# Redesigning a minibinder against ribosomal RNA small subunit methyltransferase E

The target was ribosomal RNA small subunit methyltransferase E from Lentisphaerota, or possibly one domain of it.

Target sequence: MQIRRFIVAQIPAAGVECVLPPAEALHAGKVLRLGPGDRIDLLDGAGTRAEAVLTAPGAGRRFEGMACRVTARQAVAAPALRIRLYLAPPRARLMGDAVRIATELGVRRLTPILCRYSVSRPDAAAAVGWEQDAEAAMKQSGNPFRPQIDPPRDLAAALRDAAEPGVFGAVPRAGAPEESAAAVGAGDVGLWVGPEGGFSEDEEAALAGHGLAPLSVGPWILRVETAVPALLGRLWGGRAHA

Starting binder, 67 residues: MDDFDLEELFKYMDDYGKAKEYLKKKYGMDDEEIYIFFYLLKVEAGDNEERMKKIAKMFLRYYLGED

Modelled complex:
Amino acid sequence: MQIRRFIVAQIPAAGVECVLPPAEALHAGKVLRLGPGDRIDLLDGAGTRAEAVLTAPGAGRRFEGMACRVTARQAVAAPALRIRLYLAPPRARLMGDAVRIATELGVRRLTPILCRYSVSRPDAAAAVGWEQDAEAAMKQSGNPFRPQIDPPRDLAAALRDAAEPGVFGAVPRAGAPEESAAAVGAGDVGLWVGPEGGFSEDEEAALAGHGLAPLSVGPWILRVETAVPALLGRLWGGRAHA
Amino acid sequence: MDDFDLEELFKYMDDYGKAKEYLKKKYGMDDEEIYIFFYLLKVEAGDNEERMKKIAKMFLRYYLGED
Repeated sequence: MQIRRFIVAQIPAAGVECVLPPAEALHAGKVLRLGPGDRIDLLDGAGTRAEAVLTAPGAGRRFEGMACRVTARQAVAAPALRIRLYLAPPRARLMGDAVRIATELGVRRLTPILCRYSVSRPDAAAAVGWEQDAEAAMKQSGNPFRPQIDPPRDLAAALRDAAEPGVFGAVPRAGAPEESAAAVGAGDVGLWVGPEGGFSEDEEAALAGHGLAPLSVGPWILRVETAVPALLGRLWGGRAHA
Repeated sequence: MDDFDLEELFKYMDDYGKAKEYLKKKYGMDDEEIYIFFYLLKVEAGDNEERMKKIAKMFLRYYLGED
């Protein structure tokens, strides 16, 4: 049986018990039918991983008070590369996928941006679903770092506030200068990805005028759901991790 | 829960506010139950529709008191 991962906001020291939050207790007890003696892993979203053993089954249909004892605990070193993804939200199914992909690829901060050709303009309630997508990806991948997800912002506002160097996803062009993710440097890096219809000409000019370099993958136009993982992969290419 | 009820729910999956109102009206779920329901769908089903149906039926049958 594969060891399953659960998110607990504060992981105590080895030898100490903690209680699973309600959603994780139901997940473990009802969905996975786990109980005392079963091994589980824990993530806290702040870089801590742990091994644990369930010790109390919880009570009632909500498994209230389900608990585990931590058996090993480690702080994971955060990668030196700190990616902030500025993403024009695609339609909601694809946005959830993008959040999961970003989490798996170690994005530290996701800023939804509203562009000229945006087809989706999500409200504040959408963030609940995105946080759950990020948590699902943390559990699947073992990434102990929860990405920060910002409220949506207009592209112009996001550009005014952005301080980090970065790149924007661009359509490949004949005669364009050679592109390199290495030109971005180490540390904080912004990746700006437009909507399905792309950035408008004015928006590309604003991105370039802000000092962001164009970046593409391959010679053809990529859909957003392809561009996000491909461009994130280019940012990681050749870099050390923890 | 029949396939039509699941199809109606899935229409609202991309709009958390509407899905929340649907679940409150149809099944009498409170805010915490709705949060946990969507959490379980995301962690166990992802984009797999058959698994989504399985988790949804399991949740409604056991968590809400349906045998």

The target's site was largely helical, spanning Pro22 to Leu32, Ala92 to Arg100 and Ala125 to Lys139, with Arg4 on a strand and Arg61 and Arg62 in a loop. All structures and binding outcomes here were computed, not measured.

Each design was built on the reference, the best design so far, initially the starting binder. Edited residues are the binder's, and their contact partners are the target's.

## Design 1

Asp14 to Thr changed a loop contact with Ala92. In helix 3, Tyr39 to Phe removed hydrogen bonds to Glu24 and Lys139, and Leu40 to Asn replaced packing against Leu26, His27 and Val31. Together they left predicted binding about as it was. Thr14 added Arg93, Asn40 lost Leu26, and Phe39 still lay against Ala23, Glu24, Glu135 and Lys139, suggesting the ring mattered more than its hydroxyl.

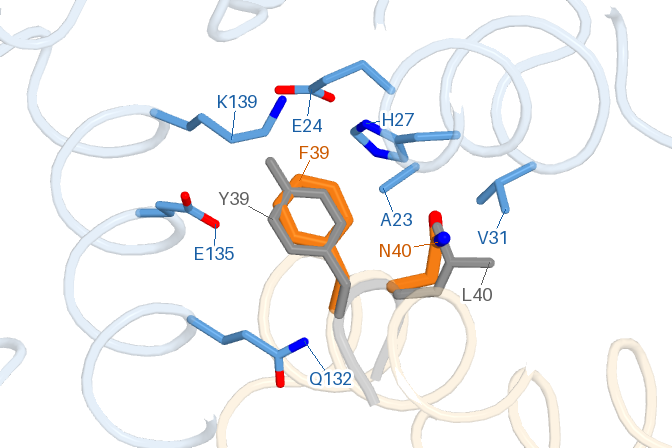
Tyr39 to Phe and Leu40 to Asn near target Glu24, His27 and Lys139, with old side chains gray, new ones orange and target residues blue. These views use one predicted model apiece and draw its polar contacts as dashes; the text follows the consensus of the predictions, so the two can differ.

## Design 2

Leu40 to Tyr, Val43 to Tyr and Tyr63 to Trp enlarged residues touching, respectively, Leu26, His27 and Val31; His27, Ala136 and Lys139; and Leu26 and Arg62. Predicted affinity sank far below the reference. No reliable binding pose emerged, perhaps because the added bulk crowded the helices.

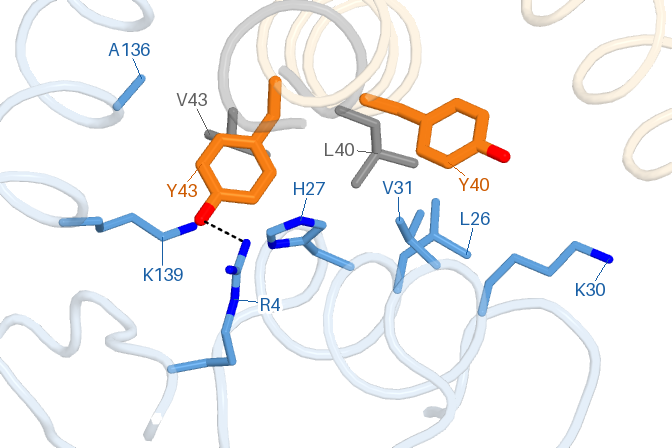
Val43 to Tyr and Leu40 to Tyr near target His27, Val31 and Ala136.

## Design 3

Asp47 to Tyr replaced a loop carboxylate lying near Asp97, and Met52 to Arg changed a helix 4 residue without a steady partner. My read of the prediction was a gain in affinity, and this became the reference. Tyr47 packed against Arg93 and Gly96 and hydrogen-bonded to Asp133, while Arg52 merely approached the like-charged Arg93. Trading repulsion for packing at 47 seemed the likelier cause, though neither edit was tried alone.

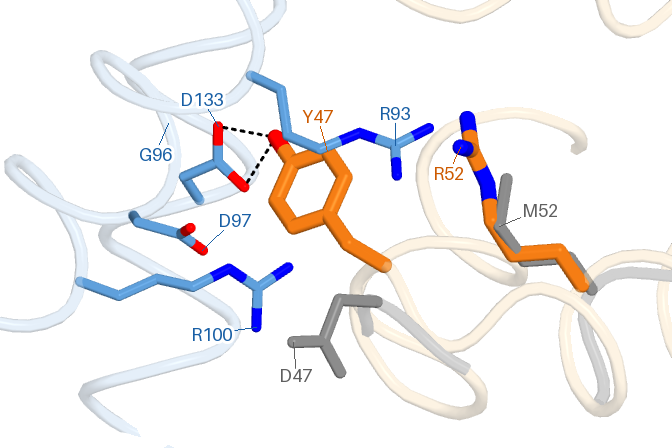
Asp47 to Tyr and Met52 to Arg near target Arg93, Asp97 and Asp133.

## Design 4

Tyr35 to Ser removed a helix 3 ring lying on Val128 and Gln132, and Asp67 to Tyr changed the terminal residue, which grazed Lys30. These probably left the binder holding on far less tightly. Ser35 hydrogen-bonded to Gln132 and Tyr67 reached Arg61, but apparently neither made up for the lost packing.

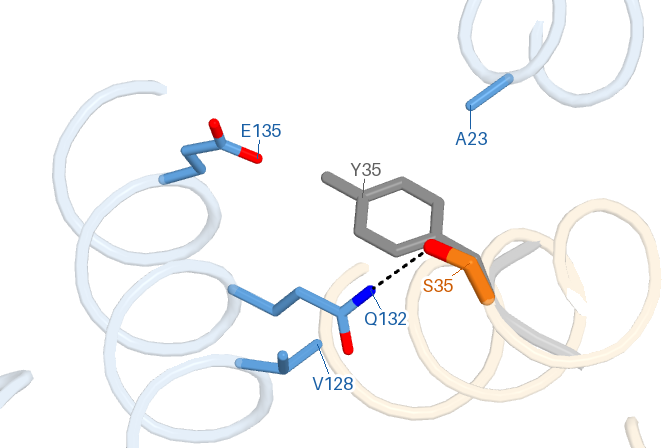
Tyr35 to Ser near target Val128 and Gln132.

## Design 5

Leu40 to Phe enlarged the contact with Leu26, His27 and Val31. Lys42 to Arg altered a helix 3 residue that packed on Gly129 and Gln132 and formed a salt bridge with Asp133. Binding was expected to fall steeply. Both new residues kept those partners, so the contacts explained little; a tight fit may have been strained.

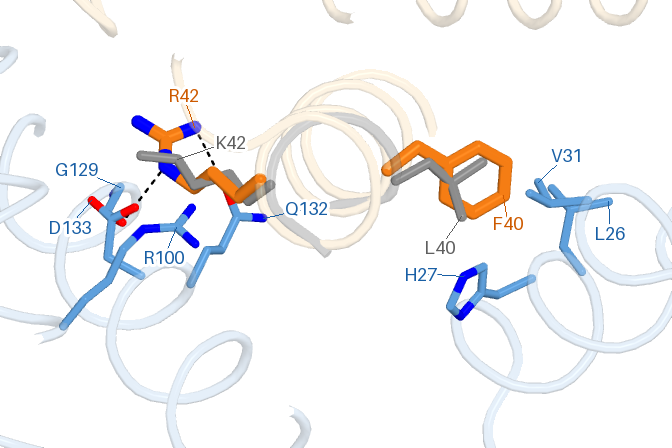
Lys42 to Arg and Leu40 to Phe near target Leu26, Val31 and Asp133.

## Design 6

Tyr39 to Trp enlarged the ring by Glu24 and Glu135, Lys42 to Leu removed the charge facing Asp133, and Phe59 to Gln replaced helix 4 packing on Leu26. This variant bound far worse in the prediction. It found no dependable pose, so the blame could not be divided.

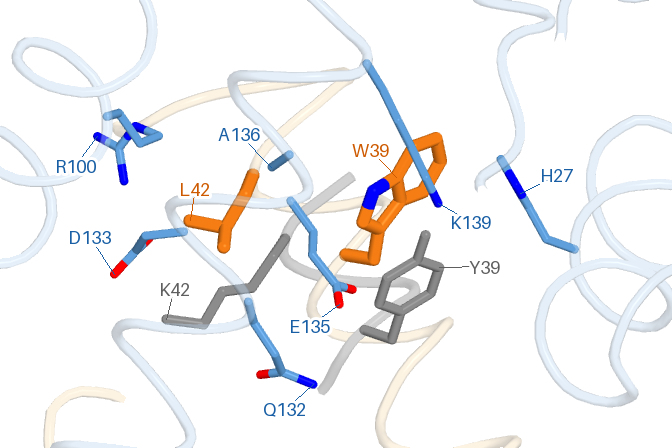
Tyr39 to Trp and Lys42 to Leu near target Asp133, Glu135 and Lys139.

## Design 7

Tyr16 to Glu removed a helix 2 ring resting on Ala125 and Val128. Glu44 to Arg reversed a helix 3 charge paired with Arg4 and hydrogen-bonded to His27. The edits left modelled binding essentially unchanged. Glu16 only grazed Gly129, and Arg44 lost the polar links but still packed on His27 and Val31, which may have been what counted.

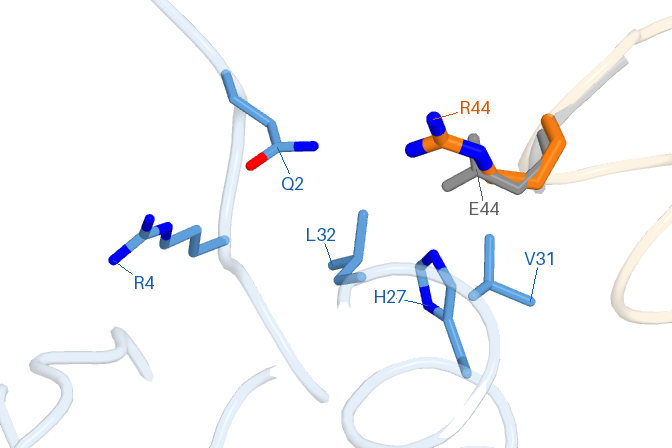
Glu44 to Arg near target Arg4, His27 and Val31.

## Design 8

Asp14 to Asn neutralized what was now a salt bridge with Arg93. Tyr39 to Lys removed the ring lying on Ala23, Glu24, Gln132 and Glu135, and Tyr62 to Gln removed another against Leu26 and Arg61. Predicted affinity dropped far below the reference. Asn14 still touched Arg93, and Gln62 hydrogen-bonded to Arg61. Lys39 paired with both glutamates but sat near the positive Lys139, plausibly a poor exchange for aromatic packing.

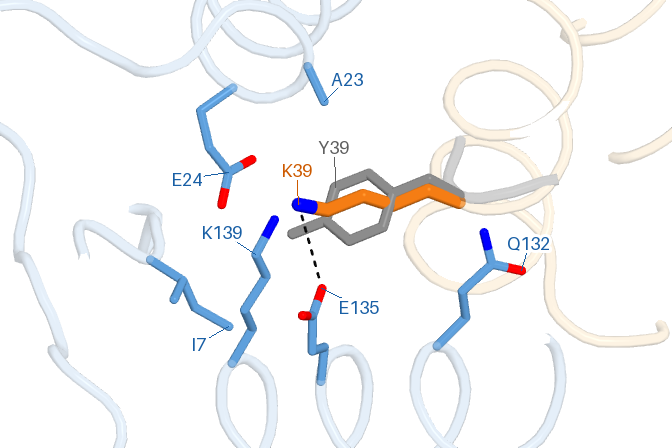
Tyr39 to Lys near target Glu24, Glu135 and Lys139.

## Design 9

Gly17 to Met added bulk in helix 2, close to Ala125, and Met58 to Val shortened a helix 4 contact with Lys30. I read the prediction as a loss in affinity. Met17 found no steady partner, Val58 only brushed Lys30 and Val31, and the binder's Tyr16 left Val128, so thinner packing was a plausible cause.

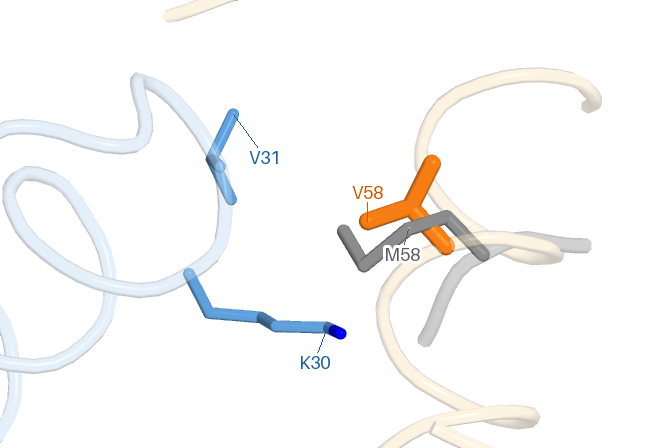
Met58 to Val near target Lys30 and Val31.

## Design 10

Lys42 to Tyr removed the charge paired with Asp133, Glu44 to Asp shortened the residue reaching Arg4, His27 and Val31, and Gly46 to Glu changed a loop residue grazing Arg100. The binder probably held much less tightly. Glu46 gained a salt bridge with Arg100, but Tyr42 could not replace the one with Asp133, and Asp44 scarcely reached the target. Those losses presumably dominated.

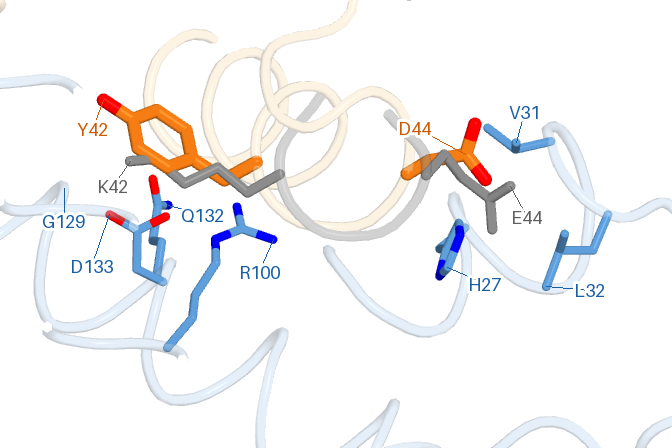
Lys42 to Tyr and Glu44 to Asp near target His27, Val31 and Asp133.

## Design 11

Tyr39 to His shrank the ring spanning Ala23 to Glu135, and Tyr47 to Leu replaced contacts with Arg93, Gly96 and Asp133. Binding was expected to fall. His39 kept hydrogen bonds to Glu24 and Lys139 but packed only on Ala23, while Leu47 rested on Asp97. Either loss of aromatic surface could have been responsible.

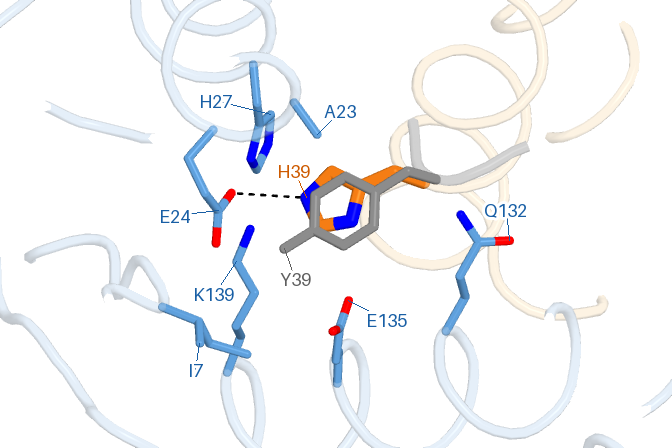
Tyr39 to His near target Ala23, Glu24 and Lys139.

## Design 12

Tyr16 to Ile changed the contact with Ala125 and Val128, Phe38 to Met a helix 3 residue brushing Gln132, and Tyr39 to Arg the ring by Glu24 and Glu135. The variant was predicted to bind worse. Ile16 kept only Ala125, and Met38 stayed marginal. Arg39, like the earlier lysine, paired with both glutamates beside Lys139, again hinting that charge could not replace the ring.

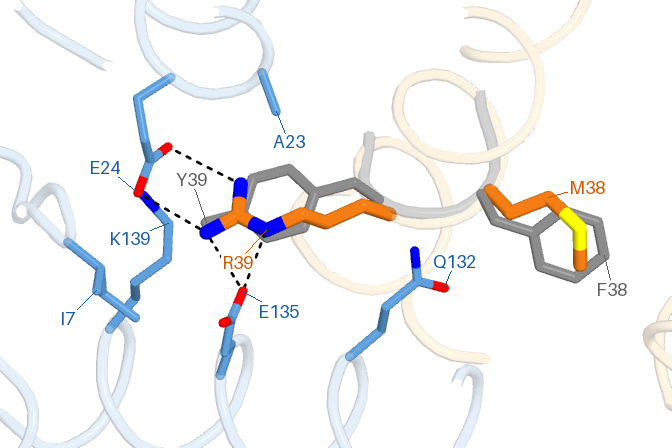
Tyr39 to Arg and Phe38 to Met near target Glu24, Gln132 and Glu135.

## Design 13

Gly17 to Ala added a methyl near Ala125, Tyr35 to Trp enlarged the ring on Val128 and Gln132, and Tyr39 to His again shrank the one by Glu24 and Glu135. The combination weakened predicted binding. Ala17 remained marginal, Trp35 traded Val128 for Ala23, and His39 again packed only on Ala23, a likely contributor in both histidine designs.

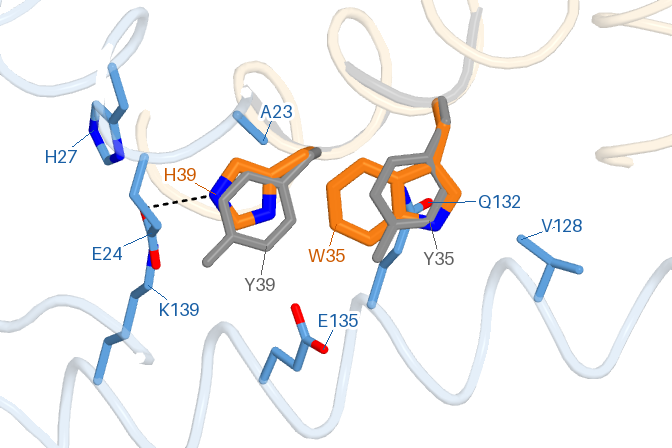
Tyr39 to His and Tyr35 to Trp near target Ala23, Val128 and Gln132.

## Design 14

Phe38 to Met changed the residue brushing Gln132, while Leu41 to Ile in helix 3 and Ala56 to Phe in helix 4 altered residues without steady target contacts. Predicted affinity rose, making this the reference. None of the three gained a partner, so direct contacts did not explain it. Repacking within the binder may have helped: its Tyr16 now reached Gly129, and its Tyr47 exchanged the hydrogen bond to Asp133 for one to the Arg93 backbone.

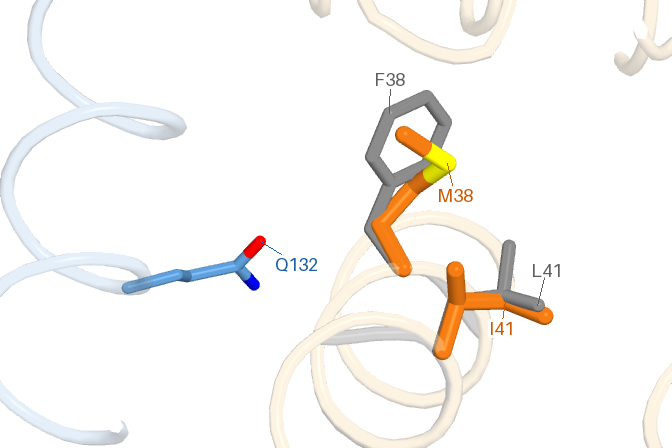
Phe38 to Met and Leu41 to Ile near target Gln132.

## Design 15

Met13 to Val changed a helix 1 residue without a steady partner, Val43 to Thr made the contact with His27, Ala136 and Lys139 more polar, and Tyr63 to Phe trimmed a ring now only grazing Arg61. I saw no real difference in predicted affinity. Val13 stayed clear and Thr43 kept only Ala136, a loss perhaps offset by Phe63 packing on Leu26 and Arg62.

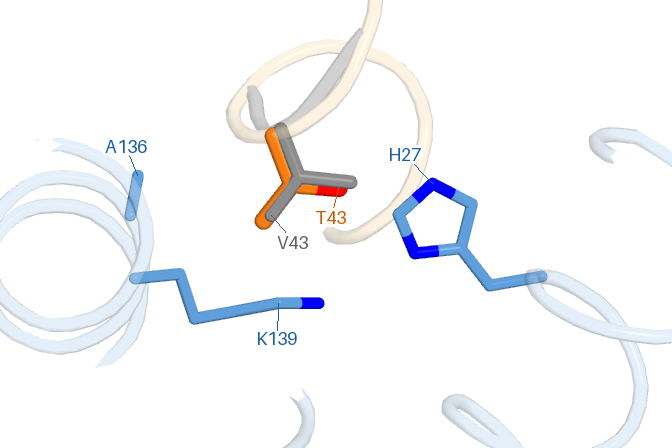
Val43 to Thr near target His27, Ala136 and Lys139.

## Design 16

Tyr27 to Phe altered a helix 2 residue with no steady target contact, and Val43 to Thr again changed the one against His27, Ala136 and Lys139. The binder probably held just as tightly. Phe27 stayed clear and Thr43 again touched only Ala136. A valine-sized side chain seemed sufficient, even without the edit at 63.

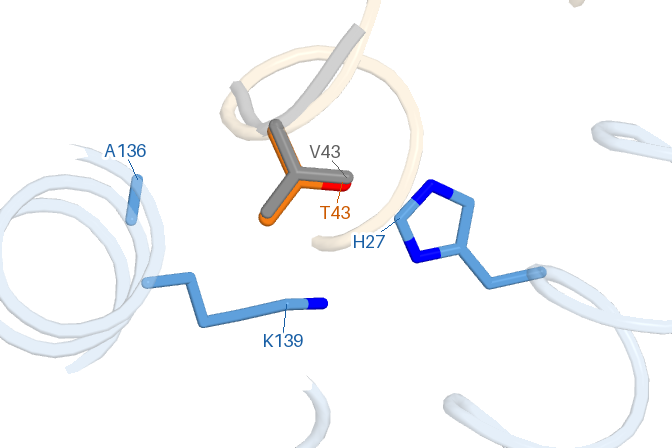
Val43 to Thr beside target His27, Ala136 and Lys139.

## What the target wants from a binder

Design 14 was the best overall, carrying Asp47 to Tyr, Met52 to Arg, Phe38 to Met, Leu41 to Ile and Ala56 to Phe. It was predicted to bind better than the start, with a confidently modelled interface.

Final sequence: MDDFDLEELFKYMDDYGKAKEYLKKKYGMDDEEIYIFMYLIKVEAGYNEERRKKIFKMFLRYYLGED

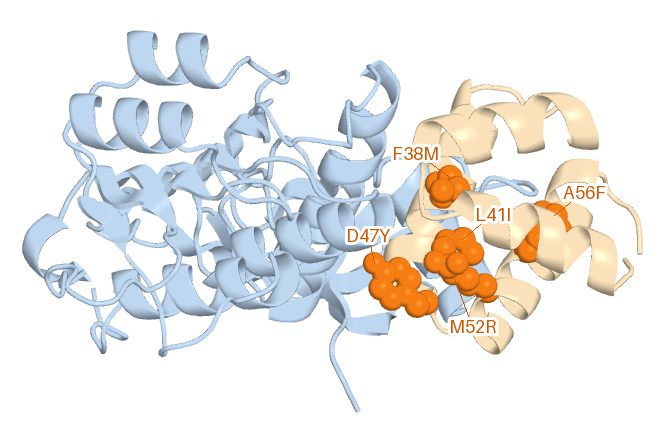
The final complex, with the target pale blue, the binder pale orange and side chains that differ from the start as orange spheres.

Because edits always came in groups, preferences at single positions remain inferences. The predictions favored an interface carried by binder helix 3: tyrosine at 35 against target Val128 and Gln132, tyrosine or phenylalanine at 39 between target Glu24 and Glu135, and lysine at 42 facing target Asp133. Every design that replaced that lysine, even with arginine, fared far worse.

They also favored modest side chains at binder positions 40 and 43, one long enough at 44 to reach target His27 and Val31, and tyrosine rather than an acid at 47, near target Arg93 and Asp97. Binder Met58, Phe59 and Tyr62 supplied flanking packing on target Lys30 and Leu26. The predictions argued against aromatic bulk at 40 or 43, and against giving up the rings at 35 and 39 for hydrogen bonds or salt bridges.